# Designing a minibinder for Leucine rich repeat containing 23

Target, Leucine rich repeat containing 23: MSDEDDLEDFEPDQDDLEREDDEKETEEWEDDRKEEEDFSEEWMPTPLTEDMMKEGLSLLCKTGSGLAHAYVKLEVKERDLTDIYLLRSYIHLRYVDVSENHLTDLSPLNYLIHLLWLKADGNRLRSAQLNELPYLQIASFAYNQITDTEGISHPRLGSLNLKGNHIRMVTGLDPQKLISLHTLELRGNKLESTMGINLPKLKNLFLGIKDTGPKT

Starting binder: MSEEEKEKLEEFVELMSEKIKELVEEFASEDSLSDQEYFQKAQDKLFEFVKKHAKDFDLILAFQGGEDGNKEYLRVTIYDEDYNIIKKFRIERP

Computed backbone of the complex, before any changes:
């Protein structure tokens, strides 16, 4: 009998051992541009809708005078989303999981200045760039198509997961801005060096040894 | 893992032990390094070494900073792909 409550995944920090594993056969990240026309129907625009929000919102918290309430947690996974524009109006969100969609742009999250926890694993992101979010503590972008580490500047970010991307060199991780980052997961990338990883609070760094690129 | 692969992995672990000793001795002569510079150099040289000598294994290399009292250390852990611990090493500043 495993721990039945498995913390109900309400917990904002999650090891990749629990939910998403790294054993997905992603080594075939082959170029599929030749098949864009064949995939047009699968990749048709699928925006986040109010009905999806109603289904995915949870954790009701008081705001303001104590008579106003807002849901602060959102979970919308595996819904074939291509954009999350609607999220820009849900300014009270603190916890967002939009994993396993087809997202390429997270800029609507720039409006969520109270965000504490973000999981966007298994999307089609080429960058983890976001405007500075003052309270963001945990961010996960595992299993995307990220090629660089530019634009990550959240002062309270303590844990960053970039597992299973296409990063060859760490650049843009500014030690004067990332003053709280203590855990960095870079397994499943194409790193040749740890140059560029010079962060004052970093205590846990996870690296893969075998190159993950054109692995057979 | 086959018995042949286990033997090769054990040989690598022994090479790793020797490399760590070599690095500690090399750095003992570099008193001007800050603690951060010291451990960052050790981290980078070990990553390079492991990539060169163990690239055919599906291993995870973890670096974990720690502190005993006021003395910092760097723990180096080799995991297999399922996060089972193969070997732990510890690098201290003399």
């Amino acid at each position: 009998m495993s721990d039945e409550d498995d913390l109900e995944d309400f917990e904002p920090d999650q090891d990749d051992l629990e939910r998403e594993d790294d054993e997905k056969e992603t080594e075939e990240w082959e170029d599929d541009r030749k098949e864009e026309e064949d995939f047009s129907e699968e990749w048709m625009p699928t925006p986040l809708t109010e009905d999806m929000m109603k289904e995915g919102l949870s954790l009701l918290c008081k705001t303001g005078s104590g008579l106003a309430h807002a849901y602060v947690k959102l979970e919308v996974k595996e819904r074939d989303l291509t954009d999350i524009y609607l999220l820009r109006s849900y300014i009270h969100l603190r916890y967002v999981d939009v994993s396993e969609n087809h997202l390429t742009d997270l800029s609507p999250l720039n409006y969520l200045i109270h965000l504490l926890w973000l999981k966007a694993d298994g999307n089609r992101l080429r960058s983890a760039q976001l405007n500075e979010l003052p309270y963001l503590q945990i961010a996960s972008f595992a299993y995307n198509q990220i090629t660089d580490t530019e634009g990550i500047s959240h002062p309270r970010l303590g844990s960053l997961n970039l597992k299973g991307n296409h990063i060859r060199m760490v650049t843009g991780l500014d030690p004067q801005k990332l003053i709280s980052l203590h855990t960095l997961e870079l397994r499943g990338n194409k790193l040749e060096s740890t140059m560029g990883i010079n962060l004052p609070k970093l205590k846990n760094l996870f690296l893969g040894i075998k190159d993950t690129g054109p692995k057979t | 893992m086959s018995e042949e692969e286990k033997e090769k992995l054990e040989e690598f672990v022994e090479l790793m032990s020797e490399k760590i000793k070599e690095l500690v001795e090399e750095f003992a002569s570099e008193d001007s390094l800050s603690d951060q510079e010291y451990f960052q150099k050790a981290q980078d040289k070990l990553f390079e070494f492991v990539k060169k000598h163990a690239k055919d294994f599906d291993l995870i290399l973890a670096f974990q900073g720690g502190e005993d009292g006021n003395k910092e250390y760097l723990r180096v852990t080799i995991y297999d792909e399922d996060y089972n611990i193969i070997k732990k090493f510890r690098i201290e500043r003399p």

All structures and binding effects here come from computation rather than measurement.

## Design 1: Gln43Ile and Lys51Glu

Problem: How do Gln43Ile and Lys51Glu, both in helix 2, affect the starting binder?

Solution: The design is predicted to bind more weakly. Binder Lys51 hydrogen-bonds to the target's Leu191 backbone and forms a salt bridge with Asp211. Glutamate does neither, and Asp211 may repel it. Ile43 trades target Leu205 for Thr194. The starting binder remains the parent sequence.

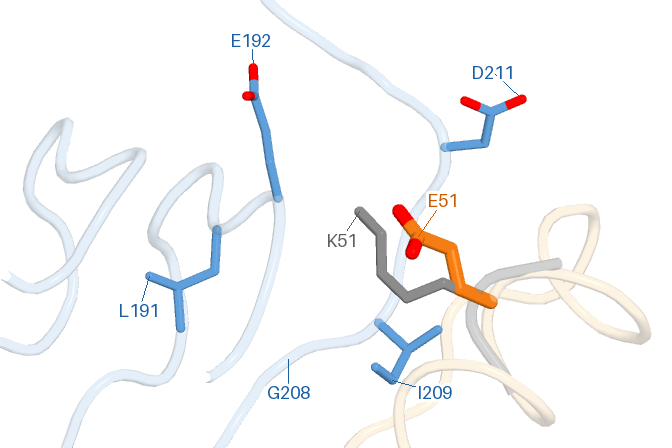
Lys51Glu, with the old side chain gray, the new one orange, and target residues including Leu191 and Asp211 blue. The close-ups each come from a single predicted structure, whose polar contacts are dashed; the discussion ignores those that don't recur across predictions.

## Design 2: Phe63Ile and Gly65Val

Problem: What follows from Phe63Ile and Gly65Val in the binder's strand 1?

Solution: This design outperforms the parent sequence in silico. Both positions keep their backbone hydrogen bonds, to target Leu205 and Lys203 respectively, and Val65 adds packing against Lys203. Ile63 gives up target Leu207, which binder Leu61 now contacts. Beta-branched side chains suit strands, so either replacement may steady the pairing. Both carry forward.

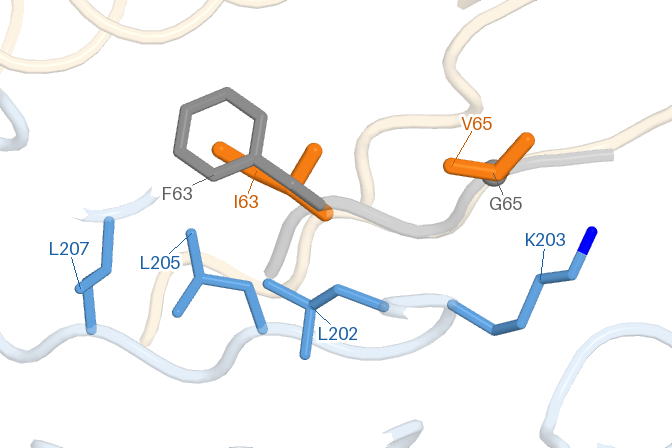
Phe63Ile and Gly65Val near target Lys203, Leu205 and Leu207, with the old binder overlaid on the new pose.

## Design 3: Ala54Arg and Arg75Phe

Problem: How does the binder fare with Ala54Arg in helix 2 and Arg75Phe in strand 2?

Solution: The calculation strongly disfavors it and finds no reliable pose. Binder Ala54 grazes target Ile209, where arginine may be too bulky. Arg75 has no steady target contact, though replacing it could disturb the fold. Neither replacement is kept.

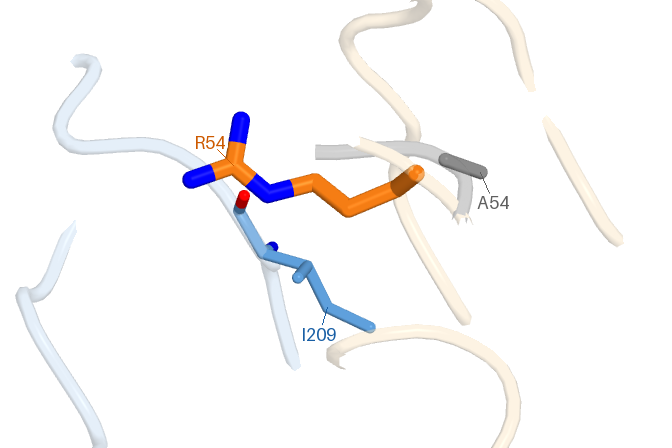
Ala54Arg beside target Ile209.

## Design 4: Gln36Arg and Asp44Asn

Problem: What do Gln36Arg and Asp44Asn do in the binder's helix 2?

Solution: Predicted binding is tighter. Arg36 retains the hydrogen bond to target Asn198, and its longer side chain lies against Asn198 and Pro200. Asn44 preserves aspartate's contacts with target Ser193, Thr194 and Met195, while its own backbone gains a hydrogen bond to Thr194. Binder Gln40 moves its hydrogen bond from the target's Ile197 backbone to that of Met195. Either replacement could account for the gain, and both join the parent sequence.

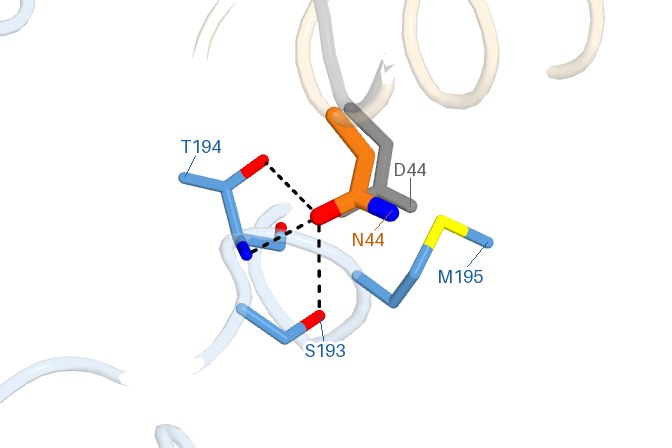
Asp44Asn with target Ser193, Thr194 and Met195.

## Design 5: Ala62Gly and Gln64Asn

Problem: Ala62Gly and Gln64Asn put smaller residues in binder strand 1. What results?

Solution: The design underperforms in silico and is dropped. Gly62 lacks the methyl group that rests on target Phe206. Asn64 still hydrogen-bonds to target Asn204 and adds a bond to the Lys203 backbone, but loses glutamine's packing. Binder Tyr79 and Tyr83 now reach Phe206, apparently without compensating.

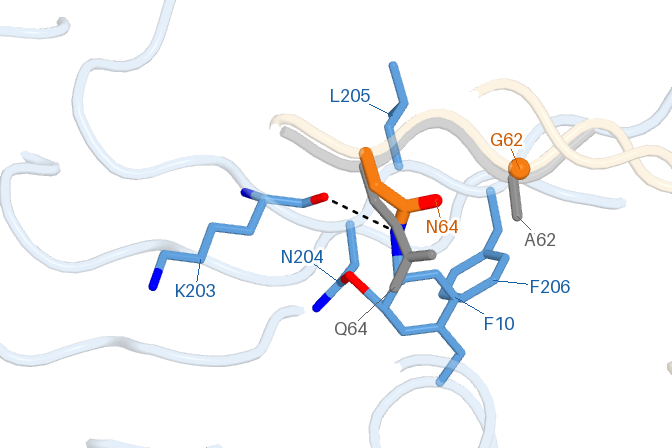
Ala62Gly and Gln64Asn near target Lys203, Asn204 and Phe206, with the old binder overlaid on the new pose.

## Design 6: Lys6Leu and Asn70Gly

Problem: What is the effect of Lys6Leu in binder helix 1 with Asn70Gly in a loop?

Solution: Weaker binding is predicted, so the parent sequence stands. Neither position touches the target steadily before or after, and the contacts do not explain the result.

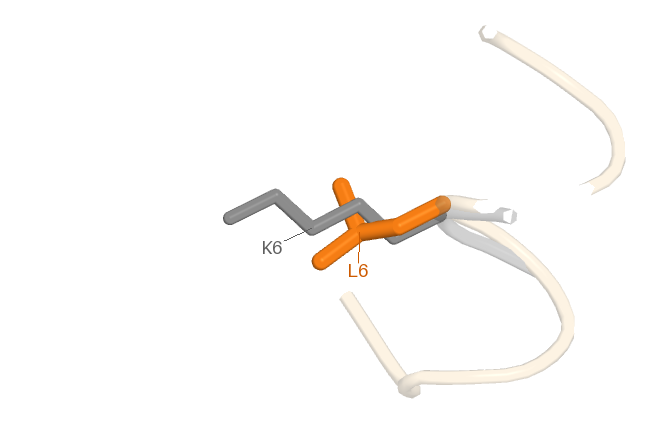
Lys6Leu, with the old binder overlaid on the new pose and no target residue close enough to draw.

## Design 7: Gln43Asn and Gln64Leu

Problem: How does the binder respond to Gln43Asn in helix 2 and Gln64Leu in strand 1?

Solution: It underperforms badly in silico and cannot be placed with confidence. In the parent sequence, Gln43 hydrogen-bonds to target Thr194 and touches Leu205, while Gln64 bonds to target Asn204. Asparagine may be too short for the first role, and leucine's side chain cannot hydrogen-bond. Both are discarded.

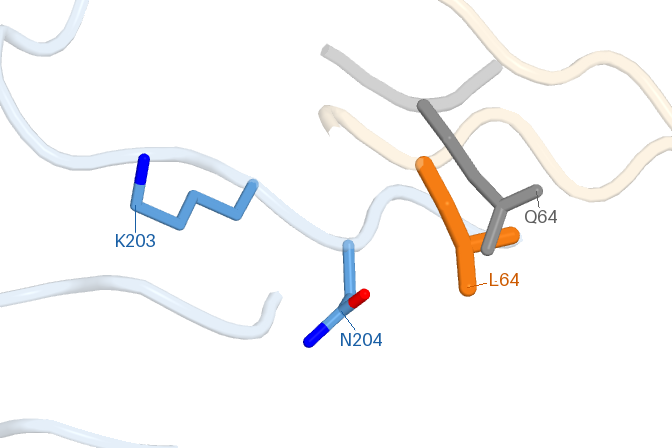
Gln64Leu beside target Lys203 and Asn204.

## Design 8: Phe57Leu and Gln64Asn

Problem: What happens when Gln64Asn accompanies Phe57Leu in a binder loop?

Solution: The design is predicted to bind far more weakly and is set aside. Either residue at position 57 only brushes target Lys210. Asn64 leaves target Asn204 for Lys203, and binder Gln40 and Phe47 lose target Met195 and Ile209, respectively. Losing Asn204 may contribute, but neither replacement is isolated.

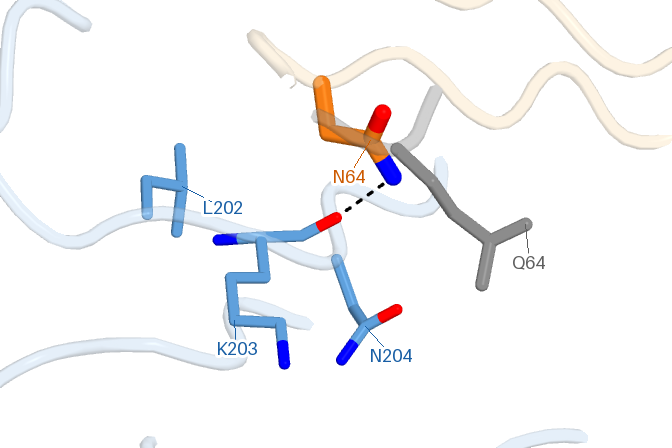
Gln64Asn with target Leu202, Lys203 and Asn204.

## Design 9: Lys55Pro and Ala62Gly

Problem: How does Lys55Pro, in a binder loop, combine with Ala62Gly?

Solution: The pair is disfavored by the calculation and not retained. Gly62 again gives up packing against target Phe206, while position 55 stays at the interface's fringe. The pose shifts, perhaps because proline constrains the loop. New backbone bonds to target Lys210 come alongside lost hydrogen bonds to Ser193 and Met195.

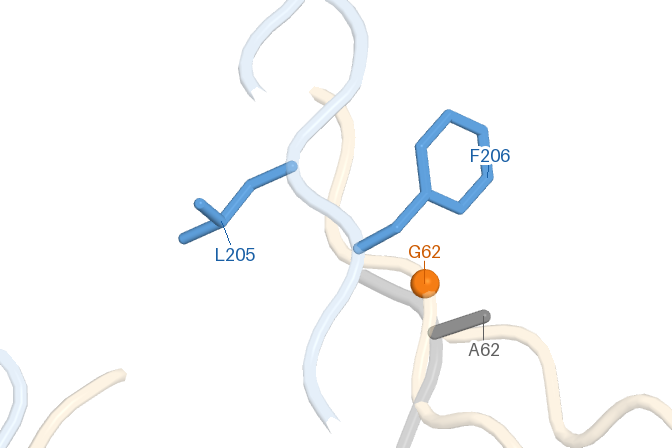
Ala62Gly near target Leu205 and Phe206.

## Design 10: Gln40Leu and Asp58Glu

Problem: What comes of Gln40Leu in binder helix 2 and Asp58Glu in a loop?

Solution: Predicted binding weakens. Leu40 still touches target Asn198 but lacks the amide that bonds to the Met195 backbone. Glu58 keeps aspartate's salt bridge with target Lys210 and adds packing, making position 40 the likelier, though unproven, cause. The parent sequence is unchanged.

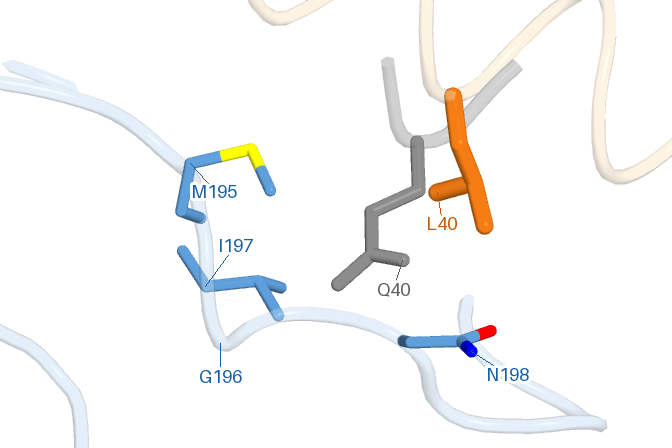
Gln40Leu alongside target Met195 through Asn198.

## Design 11: Arg36Lys and Leu59Gln

Problem: How do Arg36Lys in helix 2 and Leu59Gln, just before strand 1, affect the binder?

Solution: The design is heavily disfavored by the calculation, with no dependable pose. Lysine keeps the charge but may not reproduce arginine's fit against target Asn198 and Pro200. Polar glutamine probably suits target Ile209 less well than Leu59 does. Both replacements are dropped.

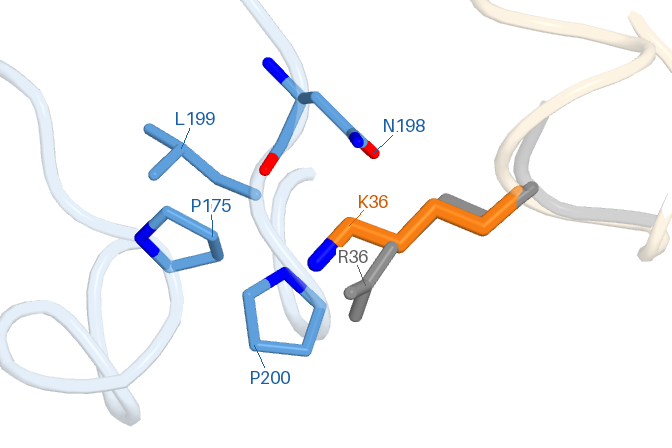
Arg36Lys near target Asn198 and Pro200, with the variant overlaid on the earlier design's pose.

## Design 12: Val50Leu and Leu59Tyr

Problem: Val50Leu in helix 2 and Leu59Tyr in the loop enlarge binder side chains. What follows?

Solution: Much weaker binding is predicted, and neither is kept. Both positions still contact target Ile209, but position 59 loses its backbone hydrogen bond there. The pose shifts, and binder Arg36 and Gln40 lose target Pro200 and Met195, respectively. Extra bulk may be levering the binder out of place.

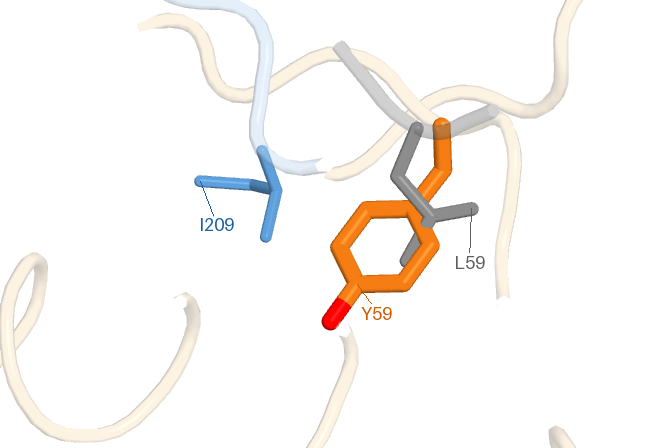
Leu59Tyr beside target Ile209, with the old binder overlaid on the new pose.

## Design 13: Phe47Leu and Val50Leu

Problem: What if binder helix 2 carries Phe47Leu and Val50Leu?

Solution: In silico, the design underperforms by a wide margin. Binder Phe47 spans target Leu191 through Thr194, Leu207 and Ile209. The smaller leucine misses Glu192 and Ile209, Leu50 only skims Ile209, and the pose moves. The broad aromatic ring plausibly helps seat the helix. The parent sequence stays.

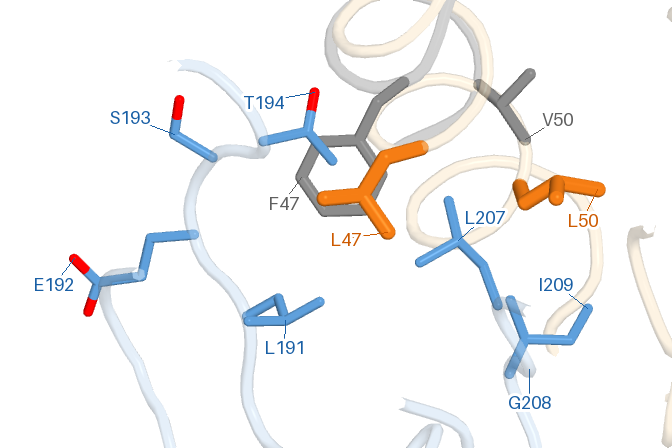
Phe47Leu and Val50Leu among target Leu191 through Thr194 and Leu207 through Ile209.

## Design 14: Lys51Arg and Gln64Leu

Problem: How does Lys51Arg in binder helix 2 fare together with Gln64Leu?

Solution: The calculation strongly disfavors the pair, which is discarded. Arg51 keeps the bond to the target's Leu191 backbone but, despite its charge, loses the Asp211 salt bridge. Leu64 exchanges its hold on target Asn204 for packing against Lys203. Either polar loss could matter.

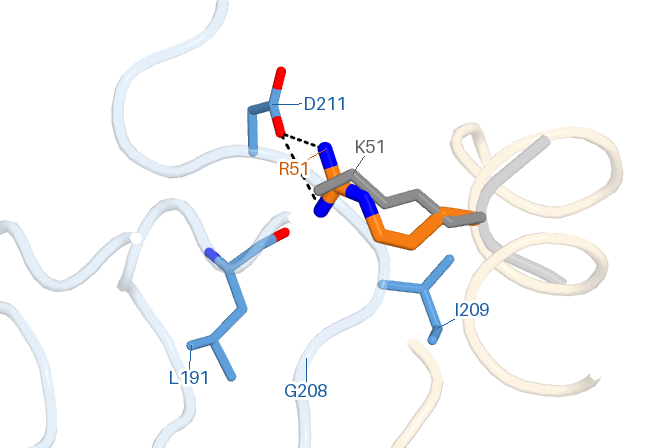
Lys51Arg with target Leu191, Ile209 and Asp211.

## Design 15: Lys51Ser and Leu61Phe

Problem: What do Lys51Ser in helix 2 and Leu61Phe in strand 1 do to the binder?

Solution: It is predicted to bind much more weakly. The short Ser51 reaches neither target Leu191 nor Asp211. Phe61 keeps its backbone bond to target Leu207 but loses the packing there. The pose shifts and binder Leu59 unpairs from target Ile209, possibly through crowding by the ring. Neither replacement is retained.

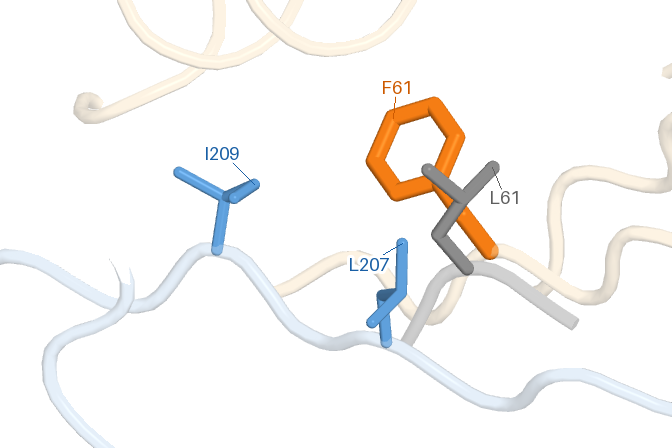
Leu61Phe beside target Leu207 and Ile209.

## What the target wants from a binder

Design 4 is the best overall. It carries Gln36Arg, Asp44Asn, Phe63Ile and Gly65Val, has a confidently modelled interface, and is predicted to bind far more tightly than the starting binder.

Final binder: MSEEEKEKLEEFVELMSEKIKELVEEFASEDSLSDREYFQKAQNKLFEFVKKHAKDFDLILAIQVGEDGNKEYLRVTIYDEDYNIIKKFRIERP

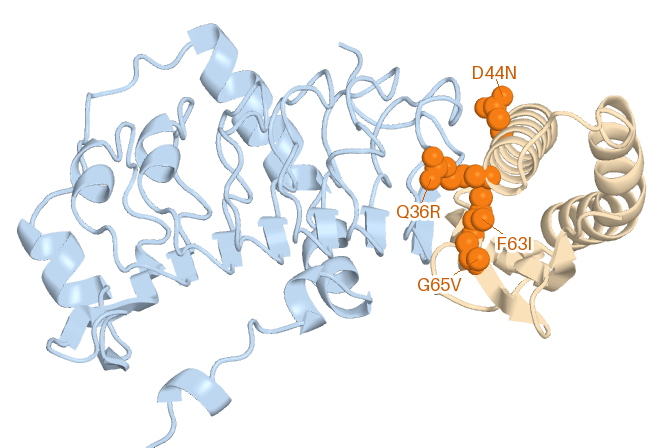
The final complex, with the target pale blue, the binder pale orange, and side chains that differ from the start as orange spheres.

The predictions favor a binder whose backbone at positions 59, 61, 63 and 65 pairs with target Ile209, Leu207, Leu205 and Lys203, using the aliphatic residues Leu59, Leu61, Ile63 and Val65. Between them, Ala62 meets target Phe206 and Gln64 extends an amide to target Asn204.

On helix 2, they favor aromatic Phe47 and compact Val50, with Arg36 against target Asn198 and Pro200, and amides at positions 40, 43 and 44 bonding to target Ser193 through Met195. Binder Lys51 and Asp58 supply opposite charges for target Asp211 and Lys210.

Because replacements come in pairs, these individual preferences are inferences. The predictions argue against extra bulk around target Ile209, glycine at binder position 62, a smaller residue at 47, and replacing Lys51 or the glutamines at 40, 43 and 64.